# Side-chain preferences of a minibinder against a bleomycin resistance protein

The starting design is a 76-residue minibinder that sets two helices against its target, a bacterial bleomycin resistance protein. Nothing here has been tested at the bench: the structures and all effects on binding are computed predictions.

Target sequence: MLRALVPMLRVPDVPATVAWYRDTLGFTAQYDGSDGWACLERDGIELMLSAFNAHEGDEATAFTGSLYLRCDDVDAWWDRLRDIAPVCHPIENFDYGMREFAVRDPNGFLLQFGQPVDDPPGTHER

Starting binder sequence: GEEERRKIRKKLVAYRADLKNSKKSLANAIAIRKRLKADKGATGWQKRANERKYLFLKKKIKSLKKAIAKLEAMLQ

The binder's second helix supplies most of the interface. It runs across the target strands bearing W37, C39, E46 and M48, then reaches a helical segment around target H55. The first helix adds contacts through Y15 and S25. Each trial mutates the binder and is compared with the baseline, meaning the best design up to that point.

## The acidic residues E46 and D35 of the target

Trial 1 makes the mutation R48→Y, replacing an arginine on the second helix that forms a salt bridge with target E46. The variant ranks lower than the baseline and is dropped. It cannot be placed on the target with confidence, so the tyrosine's contacts are unknown, although losing the positive charge opposite a carboxylate is a plausible cause.

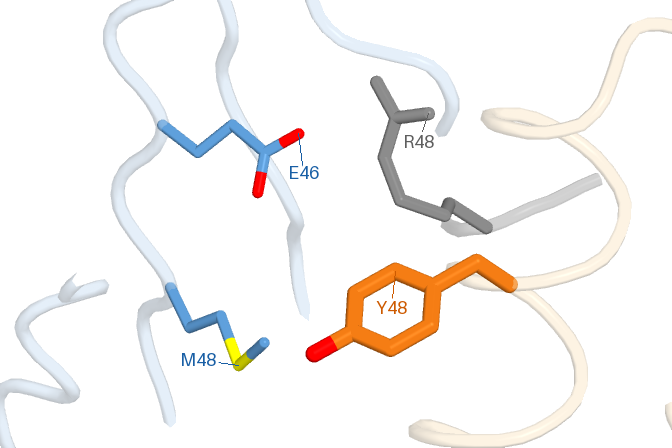
R48→Y beside target E46 and M48, with the old side chain in gray, the new one in orange and target residues in blue. Dashes in these pictures mark polar contacts in a single prediction; only those that persist from model to model count as bonds in the text.

In trial 2, S25→R replaces a first-helix serine that hydrogen bonds to target D35. The modelled interaction is essentially unchanged, and serine stays. The arginine lies against D35 and forms a salt bridge with it. The cost of ordering and desolvating a long, charged side chain may cancel what the ion pair offers.

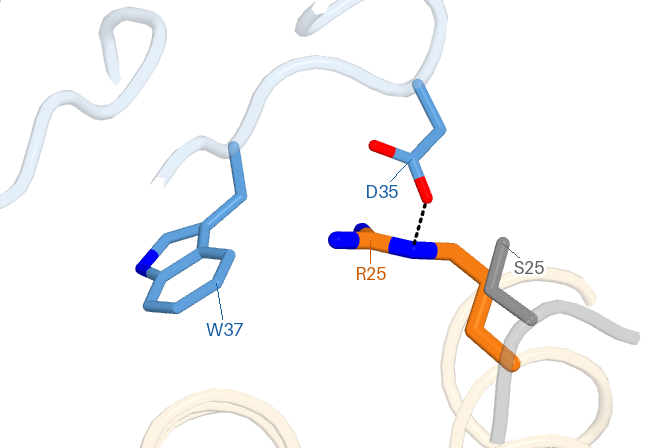
S25→R with target D35 and W37.

Trial 3 introduces L57→F on the second helix, where the leucine has no consistent contact with the target. The predicted effect is positive, and F57 enters the baseline. The phenylalanine rests against target D35 and W37, which suggests that its larger, flat ring spans a gap that leucine leaves open and gives the tryptophan an aromatic neighbour.

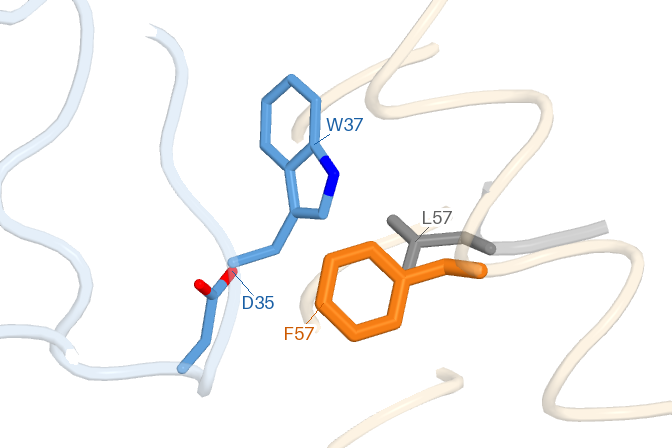
L57→F near target D35 and W37.

## Along the interface, from target H55 to E46 and D35

Trial 4, L64→S, alters a leucine that leans on target H55 near the far end of the second helix. The modelled interaction gets weaker, so leucine is retained. Serine makes no lasting contact, and its neighbours are affected too: binder K60 and A67 no longer touch H55, and binder S63 loses its hydrogen bond to that residue. The leucine's nonpolar bulk appears to hold this whole patch together.

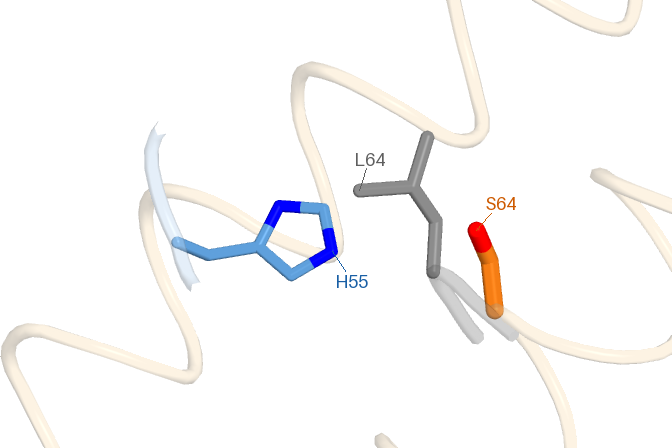
L64→S opposite target H55.

With R48→V, trial 5 again replaces the arginine paired with target E46. This design scores below the baseline and is set aside. Valine, short and uncharged, finds no stable partner on the target. Since both a large aromatic and a small aliphatic residue fall short here, the arginine's charge and reach are probably what matter.

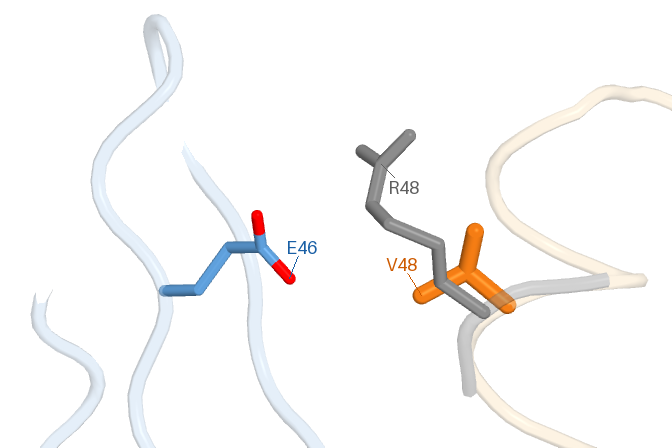
R48→V and target E46.

Trial 6 combines S25→D/S63→P. In the baseline, binder S25 touches and hydrogen bonds to target D35, while binder S63 hydrogen bonds to target H55 and E56. The double mutant is expected to be a much weaker binder, and neither mutation is kept. No reliable bound arrangement emerges. Aspartate would bring a negative charge up to D35, and proline, lacking a backbone amide hydrogen, would tend to disrupt the second helix. Either could be responsible, and this trial cannot separate them.

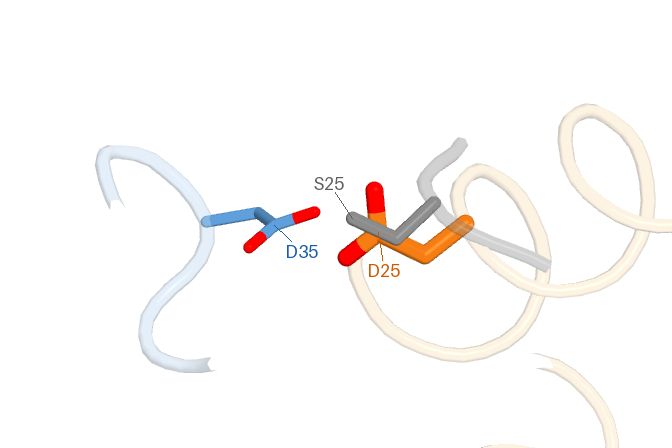
The S25→D mutation with target D35.

Trial 7 changes the serine facing target D35 on its own, as S25→N. The predicted effect is negative, and the baseline stands. Asparagine still touches D35 but does not hydrogen bond to it, while elsewhere binder K60 gains a hydrogen bond to target N53. Position 25 seems to need a favourable polar interaction with D35, which serine and arginine each provide in their own way.

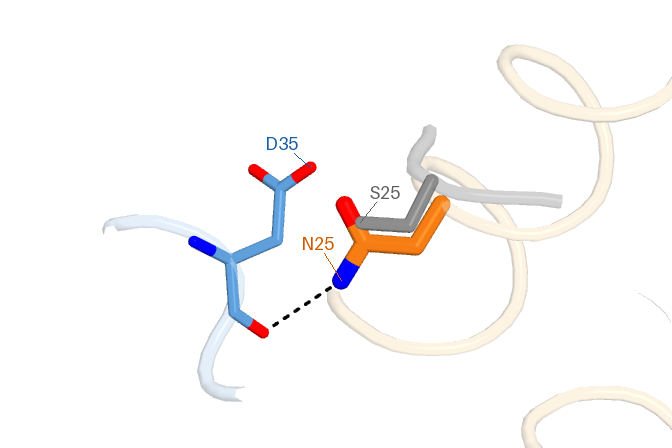
S25→N next to target D35.

## The surface around target W37

In trial 8, F57→N replaces the ring that lies against target D35 and W37. The variant ranks far lower, so F57 remains. Its placement on the target is too uncertain to assign contacts. Taken with the leucine of the starting design, the result suggests that this site rewards a broad nonpolar surface, which a small polar amide cannot supply.

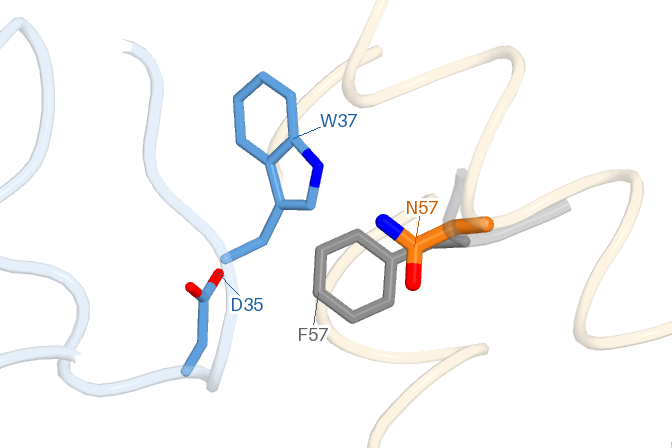
F57→N with target D35 and W37.

Trial 9 makes F56→Y, adding a hydroxyl to a ring that sits against target M8, W37 and S50. The modelled interaction gets stronger, and Y56 is carried forward. Tyrosine preserves that packing and adds hydrogen bonds to target S50 and N53, while binder K60 also forms one to N53. The likely advantage is that the hydroxyl finds polar partners at the edge of the site without displacing the ring.

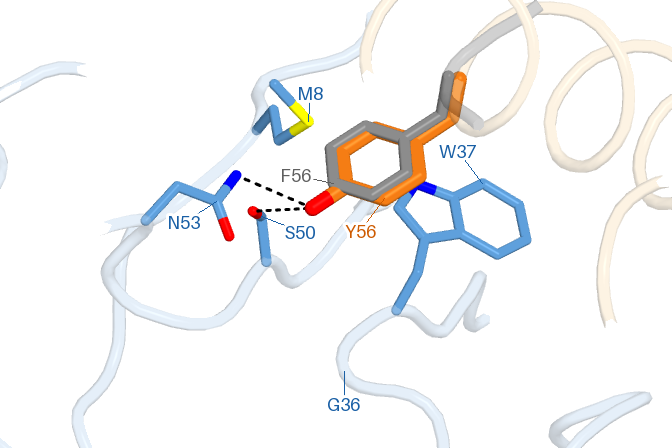
F56→Y among target M8, G36, W37, S50 and N53.

Trial 10, A49→L, enlarges a second-helix alanine that touches target Q30. The design scores below the baseline, and alanine is kept. Leucine itself reaches further, contacting target Q30, Y31, W37 and C39. Around it, however, binder W45 loses target L40, binder R52 loses target V6, and the hydrogen bond from binder N50 to target Y31 disappears. The extra bulk may act as a wedge, making its own contacts at the expense of its neighbours' fit.

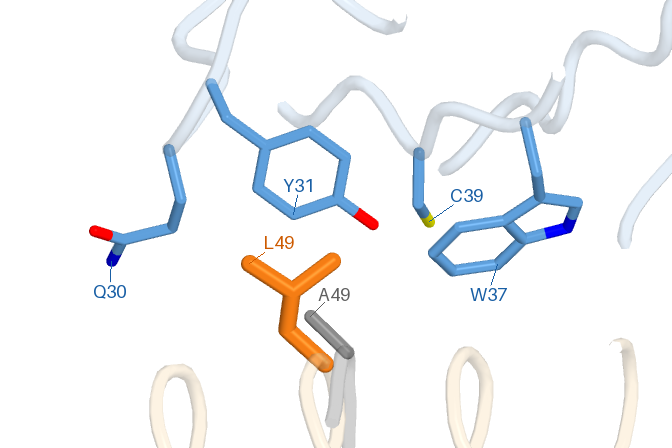
A49→L with target Q30, Y31, W37 and C39.

## The strands around target C39 and the flanking contacts

Trial 11 pairs I32→D/W45→F. Binder I32, on the first helix, only grazes target Y31, whereas binder W45, early in the second, covers target Q30, C39, L40, E41 and E46. The pair ranks higher, and both mutations join the baseline. D32 hydrogen bonds to target Y31, and F45 keeps the tryptophan's contacts except for Q30. That glutamine is now engaged by binder Q46, through packing and a hydrogen bond, and binder A49 gains contact with target C39. The new polar bond, a closer fit allowed by the smaller ring, or both could explain the gain, as neither mutation is tested alone.

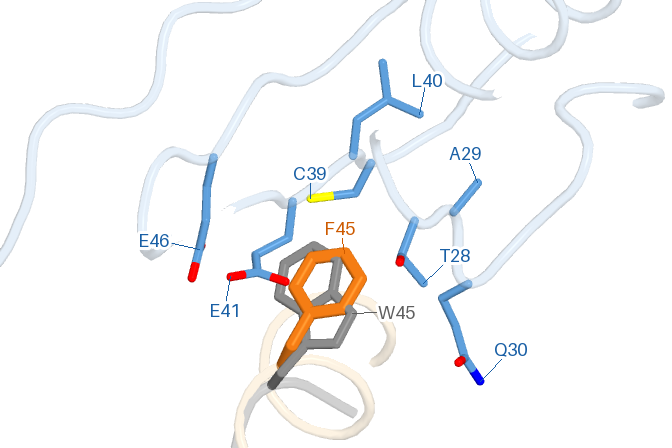
The W45→F mutation with target T28, A29, Q30, C39, L40, E41 and E46.

In trial 12, R52→Y replaces an arginine that stretches across target V6, W37, C39 and M48 and forms a salt bridge with target E46. The predicted effect is about neutral, and the baseline keeps arginine. Tyrosine retains the contacts with W37, C39 and M48 and offers E46 a hydrogen bond instead. Both residues seem able to do the same job, covering a nonpolar surface while presenting a polar tip to the glutamate.

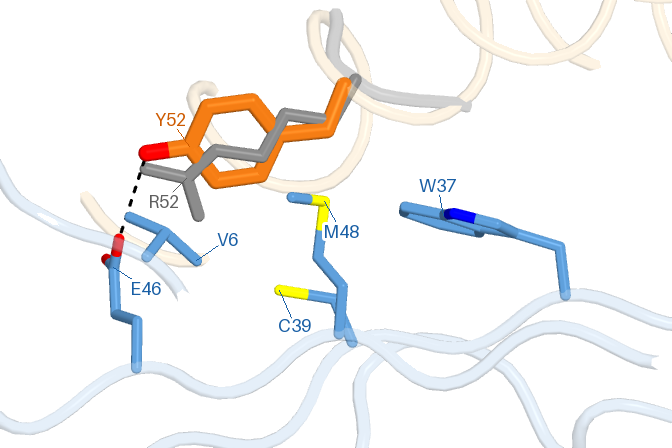
R52→Y among target V6, W37, C39, E46 and M48.

Trial 13 makes Y15→W on the first helix, where tyrosine rests on target A54 and H55. The variant scores about level with the baseline and is not adopted. Tryptophan touches the same residues, so its larger ring system apparently finds nothing further to engage.

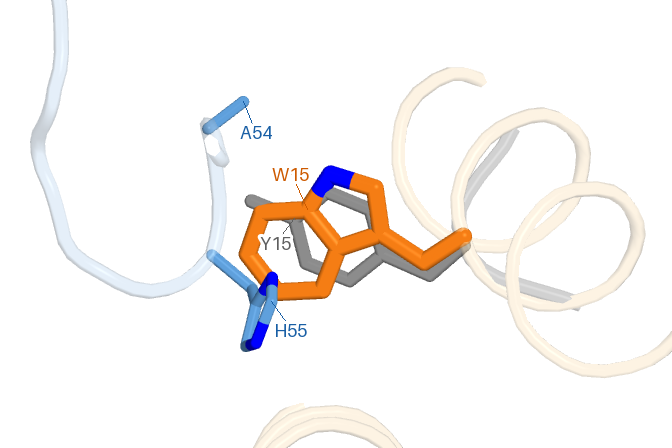
Y15→W beside target A54 and H55.

Trial 14 applies F45→Y/A49→I, about a helical turn apart. Binder F45 contacts target C39, L40, E41 and E46, and binder A49 contacts target Q30 and C39. The modelled interaction gets weaker, and both mutations are discarded. Y45 holds on to E41 alone, while I49 spreads over target Q30, Y31, W37 and C39. Binder R48 loses its salt bridge to target E46, binder R52 loses target V6, and the hydrogen bond between binder Q46 and target Q30 gives way to one involving the backbone. The pattern resembles the crowding inferred for A49→L, although the added hydroxyl at position 45 may also contribute.

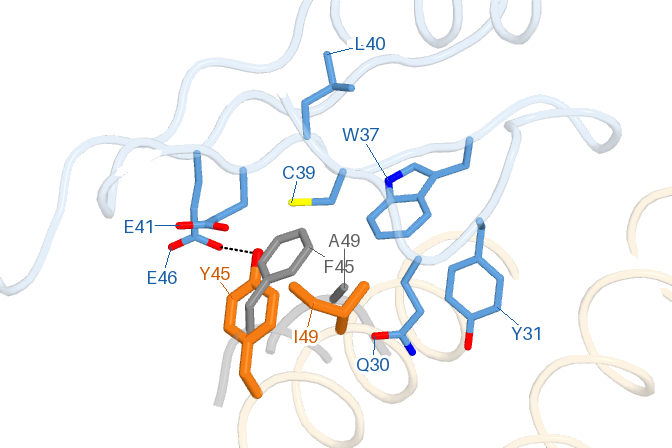
F45→Y/A49→I with target Q30, Y31, W37, C39, L40, E41 and E46.

Trial 15, Y15→F, removes the hydroxyl from the ring lying on target A54 and H55. The ranking hardly moves, and tyrosine stays. Phenylalanine makes the same contacts, though the distant hydrogen bond from binder Q46 to target Q30 is lost. With tyrosine, tryptophan and phenylalanine faring alike, any of these aromatic rings appears sufficient here.

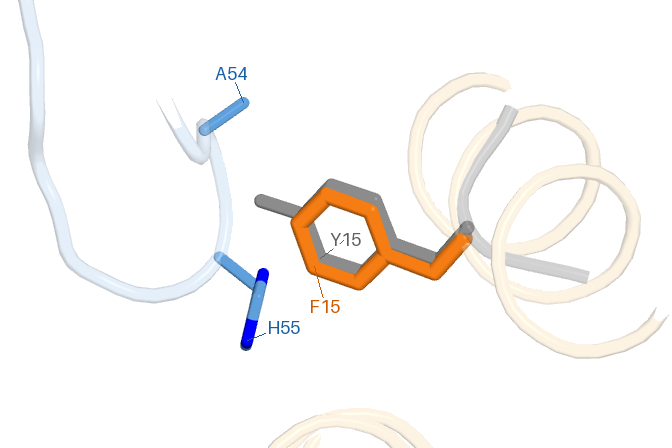
Y15→F with target A54 and H55.

In trial 16, L36→Y/F45→L changes a first-helix leucine that just brushes target Q30, together with the ring seated on target C39, L40, E41 and E46. This variant is expected to be a weaker binder and is not retained. Y36 has no persistent target contact, and L45 now touches target T28, Q30 and E41. The hydrogen bonds from binder D32 to target Y31 and from binder Q46 to target Q30 are lost, as is the contact between binder A49 and target C39. Leucine may fit the strand surface less well than a flat ring, but the bulkier residue at position 36 could also disturb the region.

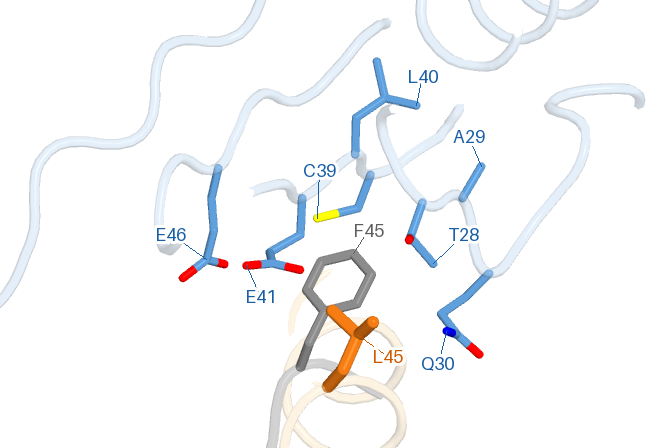
The F45→L mutation with target T28, A29, Q30, C39, L40, E41 and E46.

Trial 17 makes S25→K at the serine that touches and hydrogen bonds to target D35. The modelled interaction is about as strong as before, leaving the baseline unchanged. Lysine lies against D35 and hydrogen bonds to its backbone. Binder N28 gains a hydrogen bond to D35, and binder D32 and F45 gain packing against target Y31 and Q30, respectively. In exchange, binder Q46 and Y56 lose their respective hydrogen bonds to target Q30 and S50, and binder F57 no longer touches D35. These gains and losses plausibly cancel.

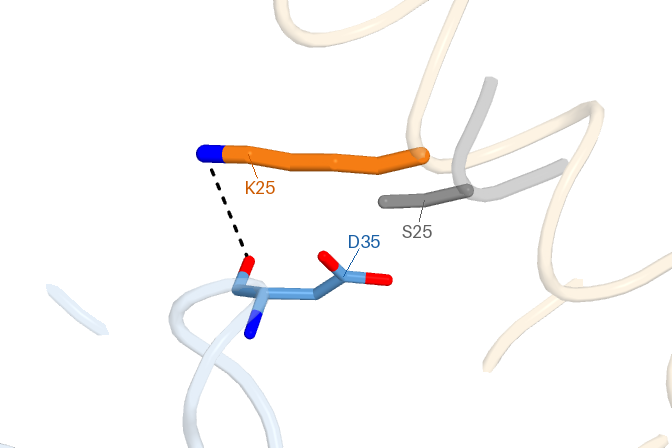
S25→K beside target D35.

## The interface as a whole

The best design of the series is the one from trial 11, which carries I32→D/W45→F/F56→Y/L57→F relative to the start. It ranks far higher than the starting design, and its interface is predicted with confidence.

Final binder sequence: GEEERRKIRKKLVAYRADLKNSKKSLANAIADRKRLKADKGATGFQKRANERKYLYFKKKIKSLKKAIAKLEAMLQ

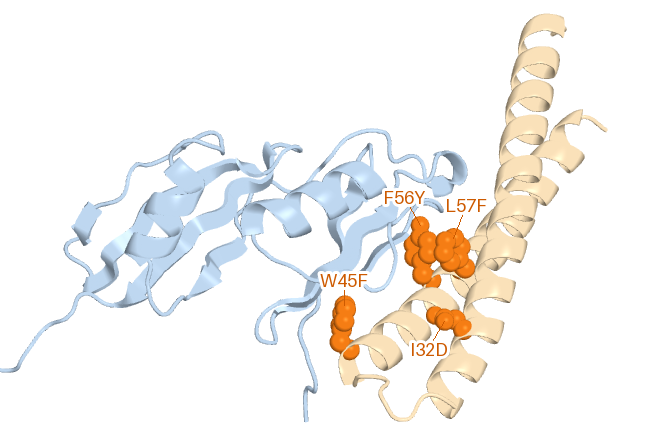
The final complex, with the target in pale blue, the binder in pale orange and the side chains that differ from the start as orange spheres.

The predictions favor a binder that brings aromatic residues to target W37: phenylalanine at binder position 57, and tyrosine at 56, where the hydroxyl can reach target S50 and N53. Over the strand around target C39, the preferred combination is phenylalanine at binder position 45 and a small alanine at 49, with aspartate at 32 bonding to target Y31. The benefit of D32 and F45 is seen only as a pair. At the other end, binder L64 supports the contacts around target H55, while position 15 accepts any of the aromatic residues tried.

The target's acidic residues call for suitable polar partners. Target E46 is best served by arginine at binder position 48, with either arginine or tyrosine at 52. Opposite target D35, serine, arginine and lysine at binder position 25 score similarly.

The predictions argue against removing the charge at binder position 48, enlarging 49, placing asparagine at 25, or putting small polar residues at 57 or 64. Aspartate at 25, proline at 63, tyrosine at 36, and tyrosine or leucine at 45 also warrant caution, although each appears only in a lower-ranking double mutant.